# Changing a minibinder against a PTS sugar transporter subunit IIA

The target is PTS sugar transporter subunit IIA from Pectinatus.

Target sequence: MIYKKNFTSSVNIFMGLKSVDKVTAITQAGRYLVDGGFVKFDYIDSMVQRENLRSTYIGKGIAISHGMPGSEVFVHKTGICILQFPEGVDYEREKAYLVIGLAINPNDNNIFFSKLSDISEDSMLLKKLFITNDKHFFYSMFGQNFREKMK

Starting binder: NEAIKKEGEKDIKYFIKIMGKDKGSDSQISLLKKIVKYFVNKQVKDKKEREKMLKELNELIEELRKEAQ

All structures and outcomes described here were predicted by computer, and none was measured in an experiment.

## 1. Y38W

The binder's Tyr38, in helix 2, lay against the target's Tyr57, Ile58 and Gly59 and hydrogen-bonded to its Glu94. The mutant came out behind the starting design in the prediction. Tryptophan touched the same residues but lost the hydrogen bond, and its extra bulk apparently brought nothing in return.

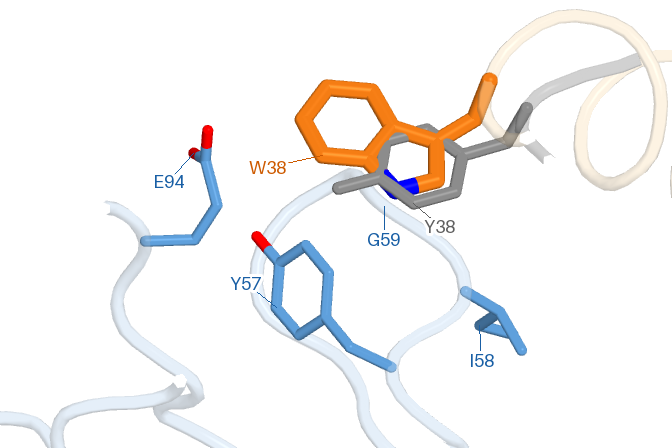
Y38W beside the target's Tyr57, Ile58, Gly59 and Glu94, with the old side chain gray, the new one orange and target residues blue. Throughout, dashed lines are the polar contacts of just the one model drawn; the text counts only contacts that most of the models share.

## 2. Q28A

Gln28, also in the binder's helix 2, rested on the target's Phe113. This mutant came out ahead and became the baseline. Alanine kept that contact, while the binder's Asp22 gained packing on target Ile111 and hydrogen bonds to the backbone of Phe113 and Ser114. The smaller side chain probably let the binder's loop settle closer.

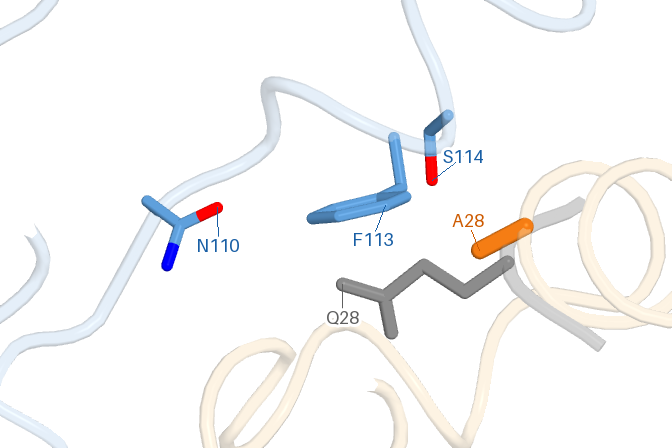
Q28A with the target's Asn110, Phe113 and Ser114.

## 3. I18T + S25L + Y38L

The binder's Ile18, in helix 1, touched target Leu102, Ile104 and Phe113 and made a backbone hydrogen bond to Asn110. Its loop residue Ser25 hydrogen-bonded to target Ser114, and its Tyr38 covered the target's Tyr57 to Gly59. The prediction put the mutant far behind, with no reliable docking position. Shrinking a hydrophobic contact and removing a hydroxyl could both have hurt, but the changes were not separated.

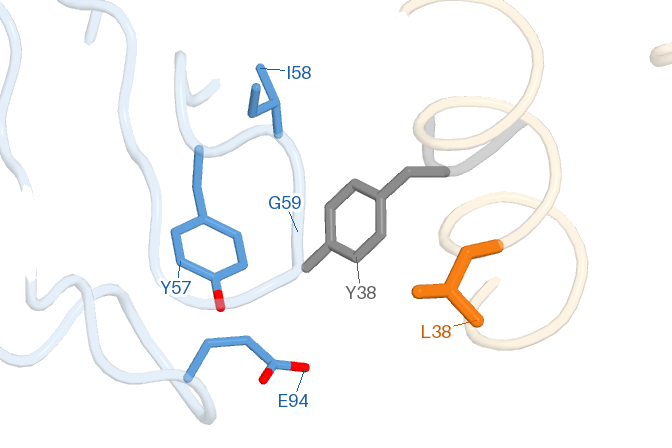
Y38L, laid onto the earlier design's pose, near the target's Tyr57, Ile58, Gly59 and Glu94.

## 4. F15Y + K17R + K21Q + A28D

The binder's Phe15 and Ala28 both met target Phe113, while its Lys17 touched Pro106 and its Lys21 touched Asn109. This combination fell far behind the baseline and could not be placed confidently on the target. A charged aspartate against the Phe113 ring was a plausible cause, though an unproven one.

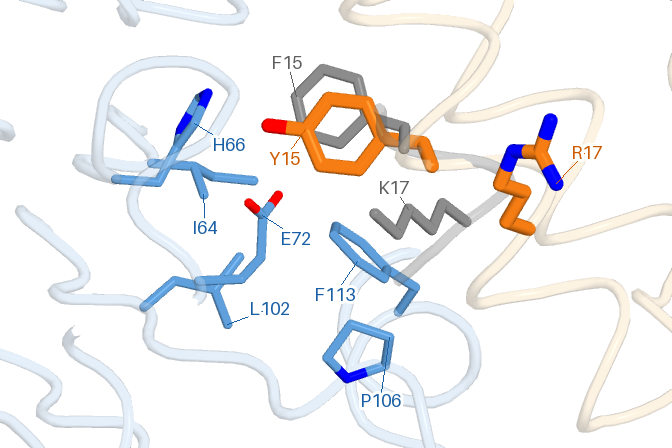
F15Y and K17R among the target's Ile64, His66, Glu72, Leu102, Pro106 and Phe113.

## 5. K10E + K34Q + Y38V

The binder's Lys10 had no stable partner. Its Lys34 formed a salt bridge with target Glu121 but sat near the like-charged Lys60, and its Tyr38 still covered the target's Tyr57 to Gly59. The mutant came out ahead in the prediction, and all three changes were carried forward.

Glu10 took over from the binder's Glu7 in a salt bridge to target Arg54, and the binder's Asp11 gained packing on that arginine. Gln34 only grazed target Ile58, and Val38 packed on Ile58 alone. Better charge matching near Arg54 and Lys60 may have explained the gain, though no single change could be credited.

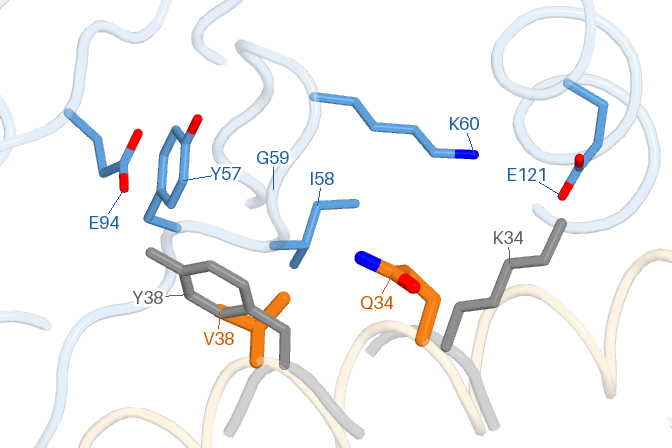
Y38V and K34Q with the target's Tyr57, Ile58, Gly59, Lys60, Glu94 and Glu121.

## 6. D22I

The binder's loop residue Asp22 touched target Ile111 and hydrogen-bonded to Ser114 and to the backbone of Phe113 and Ser114. The mutant finished far behind. Isoleucine held no lasting contact, and the binder's Ala28 lost its packing on Phe113. A hydrocarbon side chain cannot accept hydrogen bonds from backbone amides, so the loop probably lost its anchor.

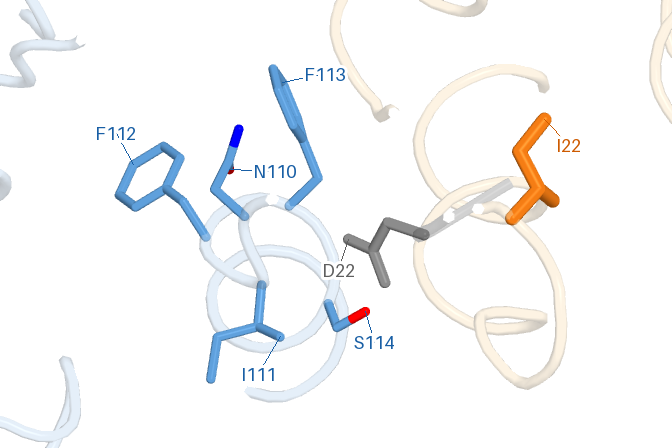
D22I beside the target's Asn110, Ile111, Phe112, Phe113 and Ser114.

## 7. F15Y + S27D + A28M + F39A

The binder's Phe15 touched target His66 and Phe113, its Ala28 touched Phe113, and its Phe39 lay on Arg54. Its Ser27 met target Ser114 and hydrogen-bonded to Asp118 and, through the backbone, Ser117. In the prediction, the mutant came out far behind.

Tyr15 and Met28 still reached target Phe113, but Asp27 put a negative charge beside Asp118, Ala39 lost Arg54, and the binder's Glu10 lost its salt bridge. Repulsion and lost packing may both have contributed.

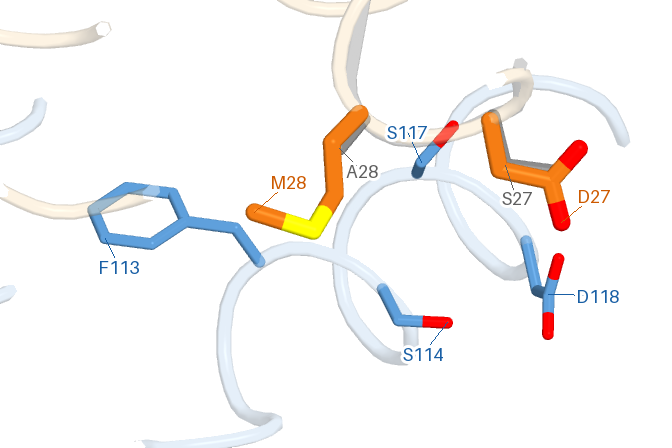
S27D and A28M near the target's Phe113, Ser114, Ser117 and Asp118.

## 8. K21N

Lys21, in the binder's loop, leaned on target Asn109. The mutant came out level with the baseline and was not kept. Asparagine added a hydrogen bond to Asn109, but such bonds may gain little where water can supply a similar one.

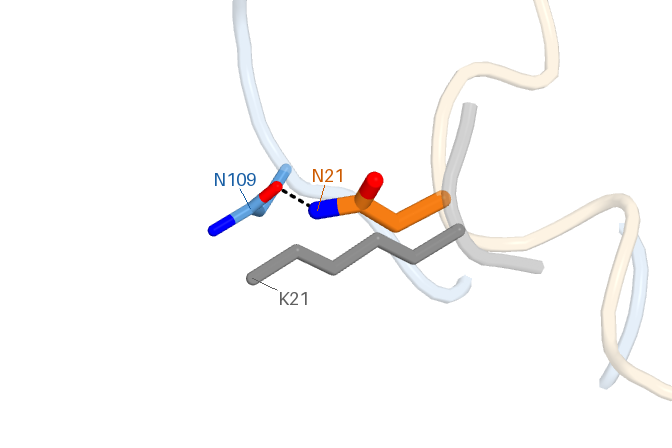
K21N next to the target's Asn109.

## 9. D11E + A28K + F39Y

The binder's Asp11 formed salt bridges with target Arg50 and Arg54, its Ala28 touched Phe113, and its Phe39 packed on Arg54. These changes left the mutant far behind. Glu11 kept both bridges and Tyr39 kept its packing, yet the binder's Glu7 and Glu10 lost hold of Arg54. Lys28 touched target Phe113 and Ser114. Longer side chains may have disturbed the fit at either site.

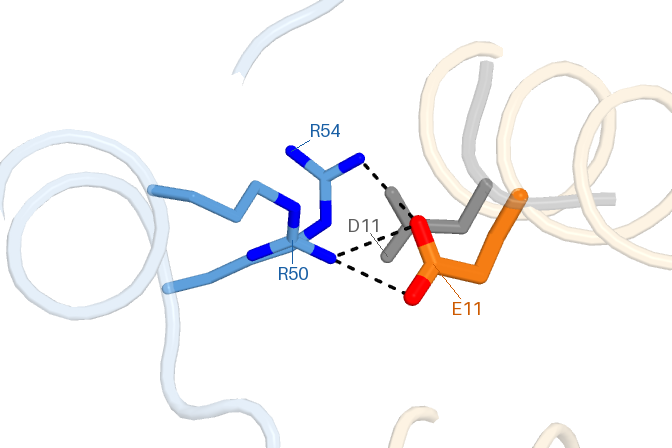
D11E with the target's Arg50 and Arg54.

## 10. D11A

Here the binder's Asp11, paired with target Arg50 and Arg54, was changed alone. The prediction placed the mutant far behind the baseline. Alanine engaged neither arginine, and the binder's Glu7 replaced Glu10 in bridging to Arg54. The neighboring acids evidently could not substitute for a carboxylate reaching both positive charges.

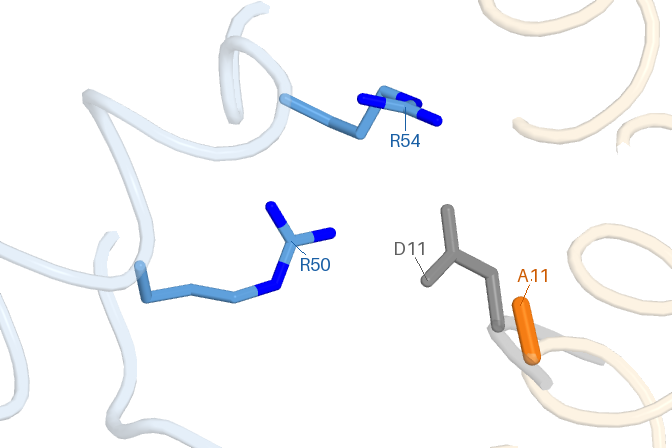
D11A with the target's Arg50 and Arg54.

## 11. I18E + S27G + L31M

The binder's Ile18 packed on target Ile104 and Phe113, its Ser27 bonded to Ser117 and Asp118, and its Leu31 sat against Phe113, Leu116 and Ser117. The mutant came out far behind, without a dependable bound arrangement. Putting a charge on a hydrophobic patch was a likely cost, and glycine may also have loosened helix 2.

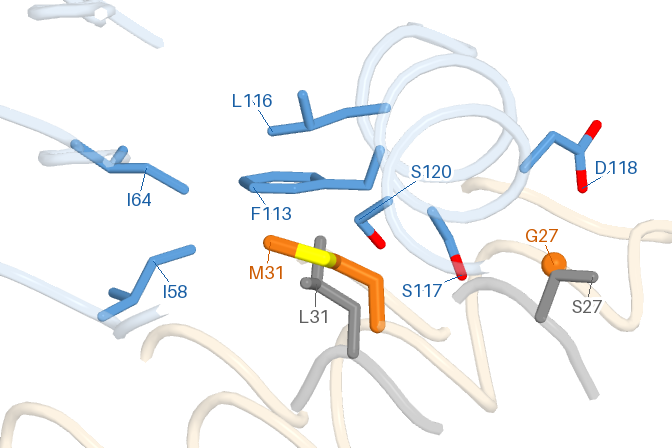
L31M and S27G among the target's Ile58, Ile64, Phe113, Leu116, Ser117, Asp118 and Ser120.

## 12. E7D + E10D + K17E + Q34R

The binder's Glu7 and Glu10 both met target Arg54, its Lys17 touched Pro106, and its Gln34 brushed Ile58. The prediction ranked the mutant about even, so the baseline stayed.

Asp7 bridged to target Arg54, while Asp10 hardly reached it and Glu17 hardly reached Pro106. Arg34 hydrogen-bonded to target Ser120 but lay against the positive Lys60. Gains and losses may have cancelled.

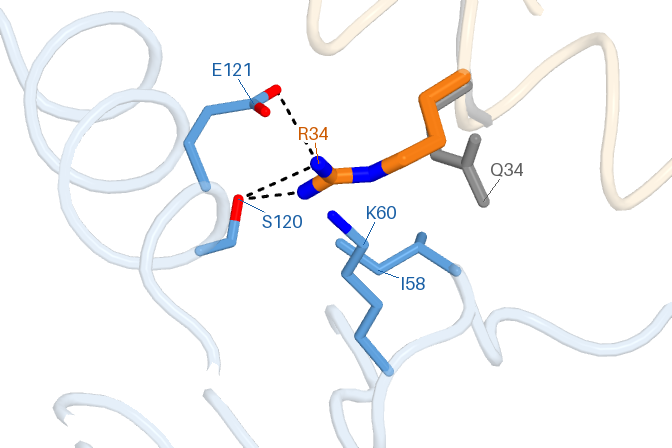
Q34R near the target's Ile58, Lys60, Ser120 and Glu121.

## 13. D11L + F15N + I18D

In helix 1, the binder's Asp11 held target Arg50 and Arg54, its Phe15 met His66 and Phe113, and its Ile18 met Ile104 and Phe113. This mutant ended far behind. Leu11 and Asn15 only skimmed the old partners, and Asp18 lost Ile104. The chemistry seemed reversed, with a hydrocarbon facing the arginines and polar groups facing the hydrophobic patch.

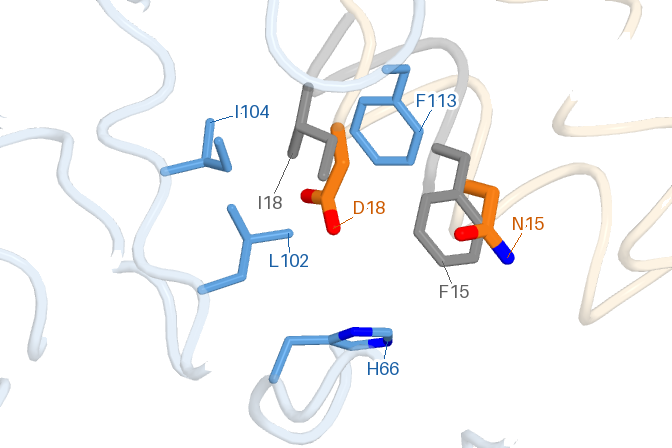
I18D and F15N with the target's His66, Leu102, Ile104 and Phe113.

## 14. F15Y

The binder's Phe15, packed on target His66 and Phe113, was now changed alone. The mutant came out level in the prediction and was set aside. Tyrosine kept both contacts and added a hydrogen bond to His66. Either ring appeared to fit, suggesting that the losses in mutants 4 and 7 depended on the accompanying changes.

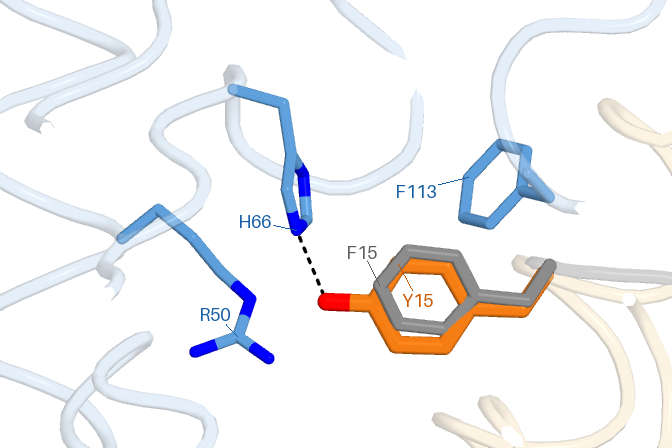
F15Y beside the target's Arg50, His66 and Phe113.

## 15. K17F + I18L + K21N + R65H

The binder's Lys17 touched target Pro106, its Ile18 touched Ile104 and Phe113, and its Lys21 touched Asn109. Its Arg65, in helix 3, had no steady contact. The mutant came out ahead, and all four changes entered the baseline.

Phe17 packed on target Glu72 as well as Pro106, Leu18 and Asn21 kept the old contacts, and His65 made none. The binder's Tyr14 gained packing on target Met68 and Pro69 and a hydrogen bond to Glu72. Broader packing along helix 1 was a likely explanation. K21N alone had been neutral, but the other changes were not isolated.

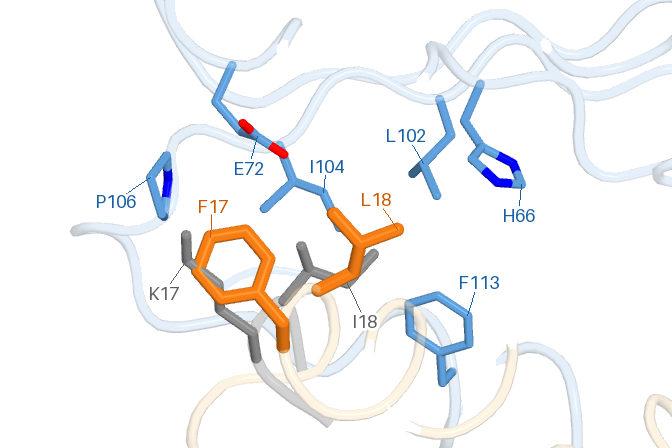
I18L and K17F among the target's His66, Glu72, Leu102, Ile104, Pro106 and Phe113.

## 16. Y14Q

The binder's Tyr14 lay across target His66, Met68, Pro69 and Glu72, hydrogen-bonding to the last. The mutant drew level with the baseline and was not adopted. Glutamine kept Pro69 and hydrogen-bonded to target Arg50 and the Gly67 backbone, perhaps offsetting the lost ring contacts.

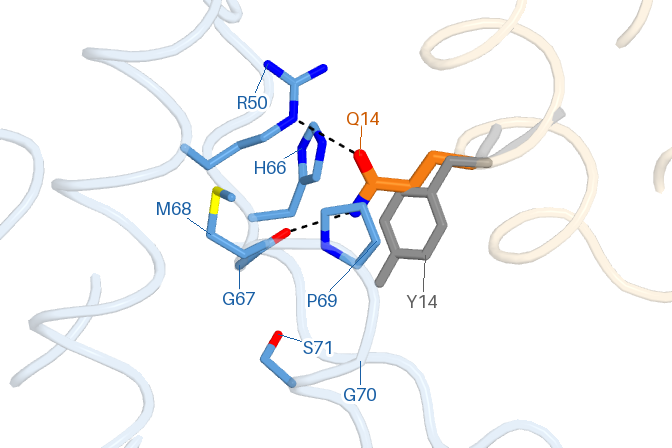
Y14Q near the target's Arg50, His66, Gly67, Met68, Pro69, Gly70 and Ser71.

## 17. D22E

The binder's Asp22 still hydrogen-bonded to target Ser114 and the backbone of Phe113 and Ser114. In the prediction this mutant was roughly tied, leaving the baseline unchanged. Glutamate kept those bonds and added the target's Phe112 backbone, while the binder's Leu18 lost its backbone bond to Asn110. Set beside D22I, this suggested that the carboxylate mattered more than its reach.

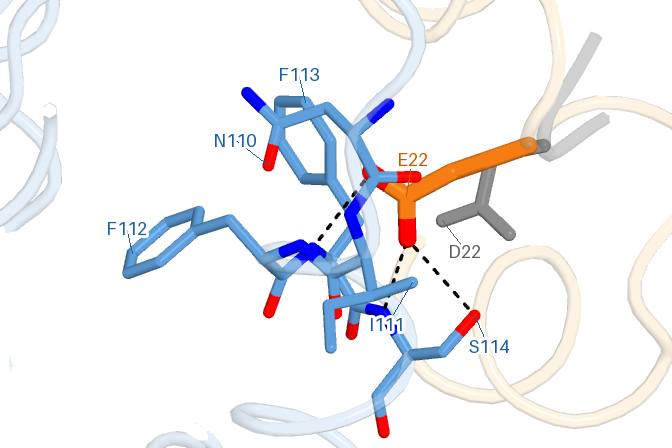
D22E beside the target's Asn110, Ile111, Phe112, Phe113 and Ser114.

## The resulting design

Mutant 15 was the best overall, far ahead of the start in the prediction and with a confidently modelled interface. It carried K10E + K17F + I18L + K21N + Q28A + K34Q + Y38V + R65H.

Final binder: NEAIKKEGEEDIKYFIFLMGNDKGSDSAISLLKQIVKVFVNKQVKDKKEREKMLKELNELIEELHKEAQ

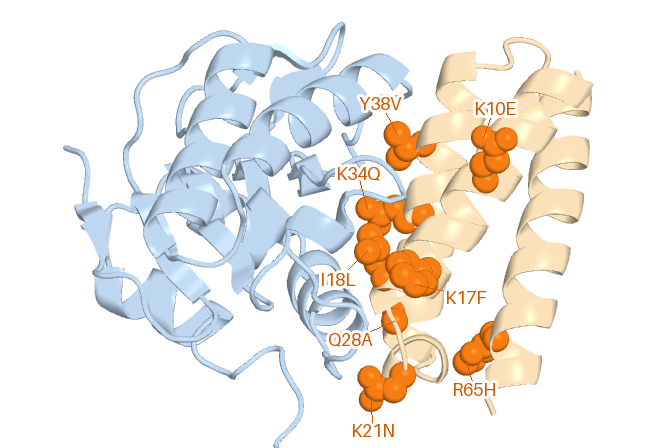
The whole final complex, with the target pale blue, the binder pale orange and side chains that differ from the start as orange spheres.

## What this target wants

The predictions favored acidic side chains at two anchors: binder Asp11 facing target Arg50 and Arg54, and Asp or Glu at binder position 22 facing the backbone of target Phe113 and Ser114. A nonpolar replacement at either was very costly on its own.

Around target Phe113, they favored Phe or Tyr at binder position 15, Leu or Ile at 18, Leu at 31 and a small alanine at 28. The best design also placed Phe17 on target Pro106, Ser27 by Asp118, Glu10 and Phe39 on Arg54, neutral Gln34 near Lys60, and Ile35 and Val38 on Ile58. Binder positions 14 and 21 tolerated the polar alternatives tried.

Tryptophan at binder position 38 was disfavored. Polar or charged residues at 18, larger residues at 28 and an acid at 27 also looked worth avoiding, although that evidence came mostly from combined changes.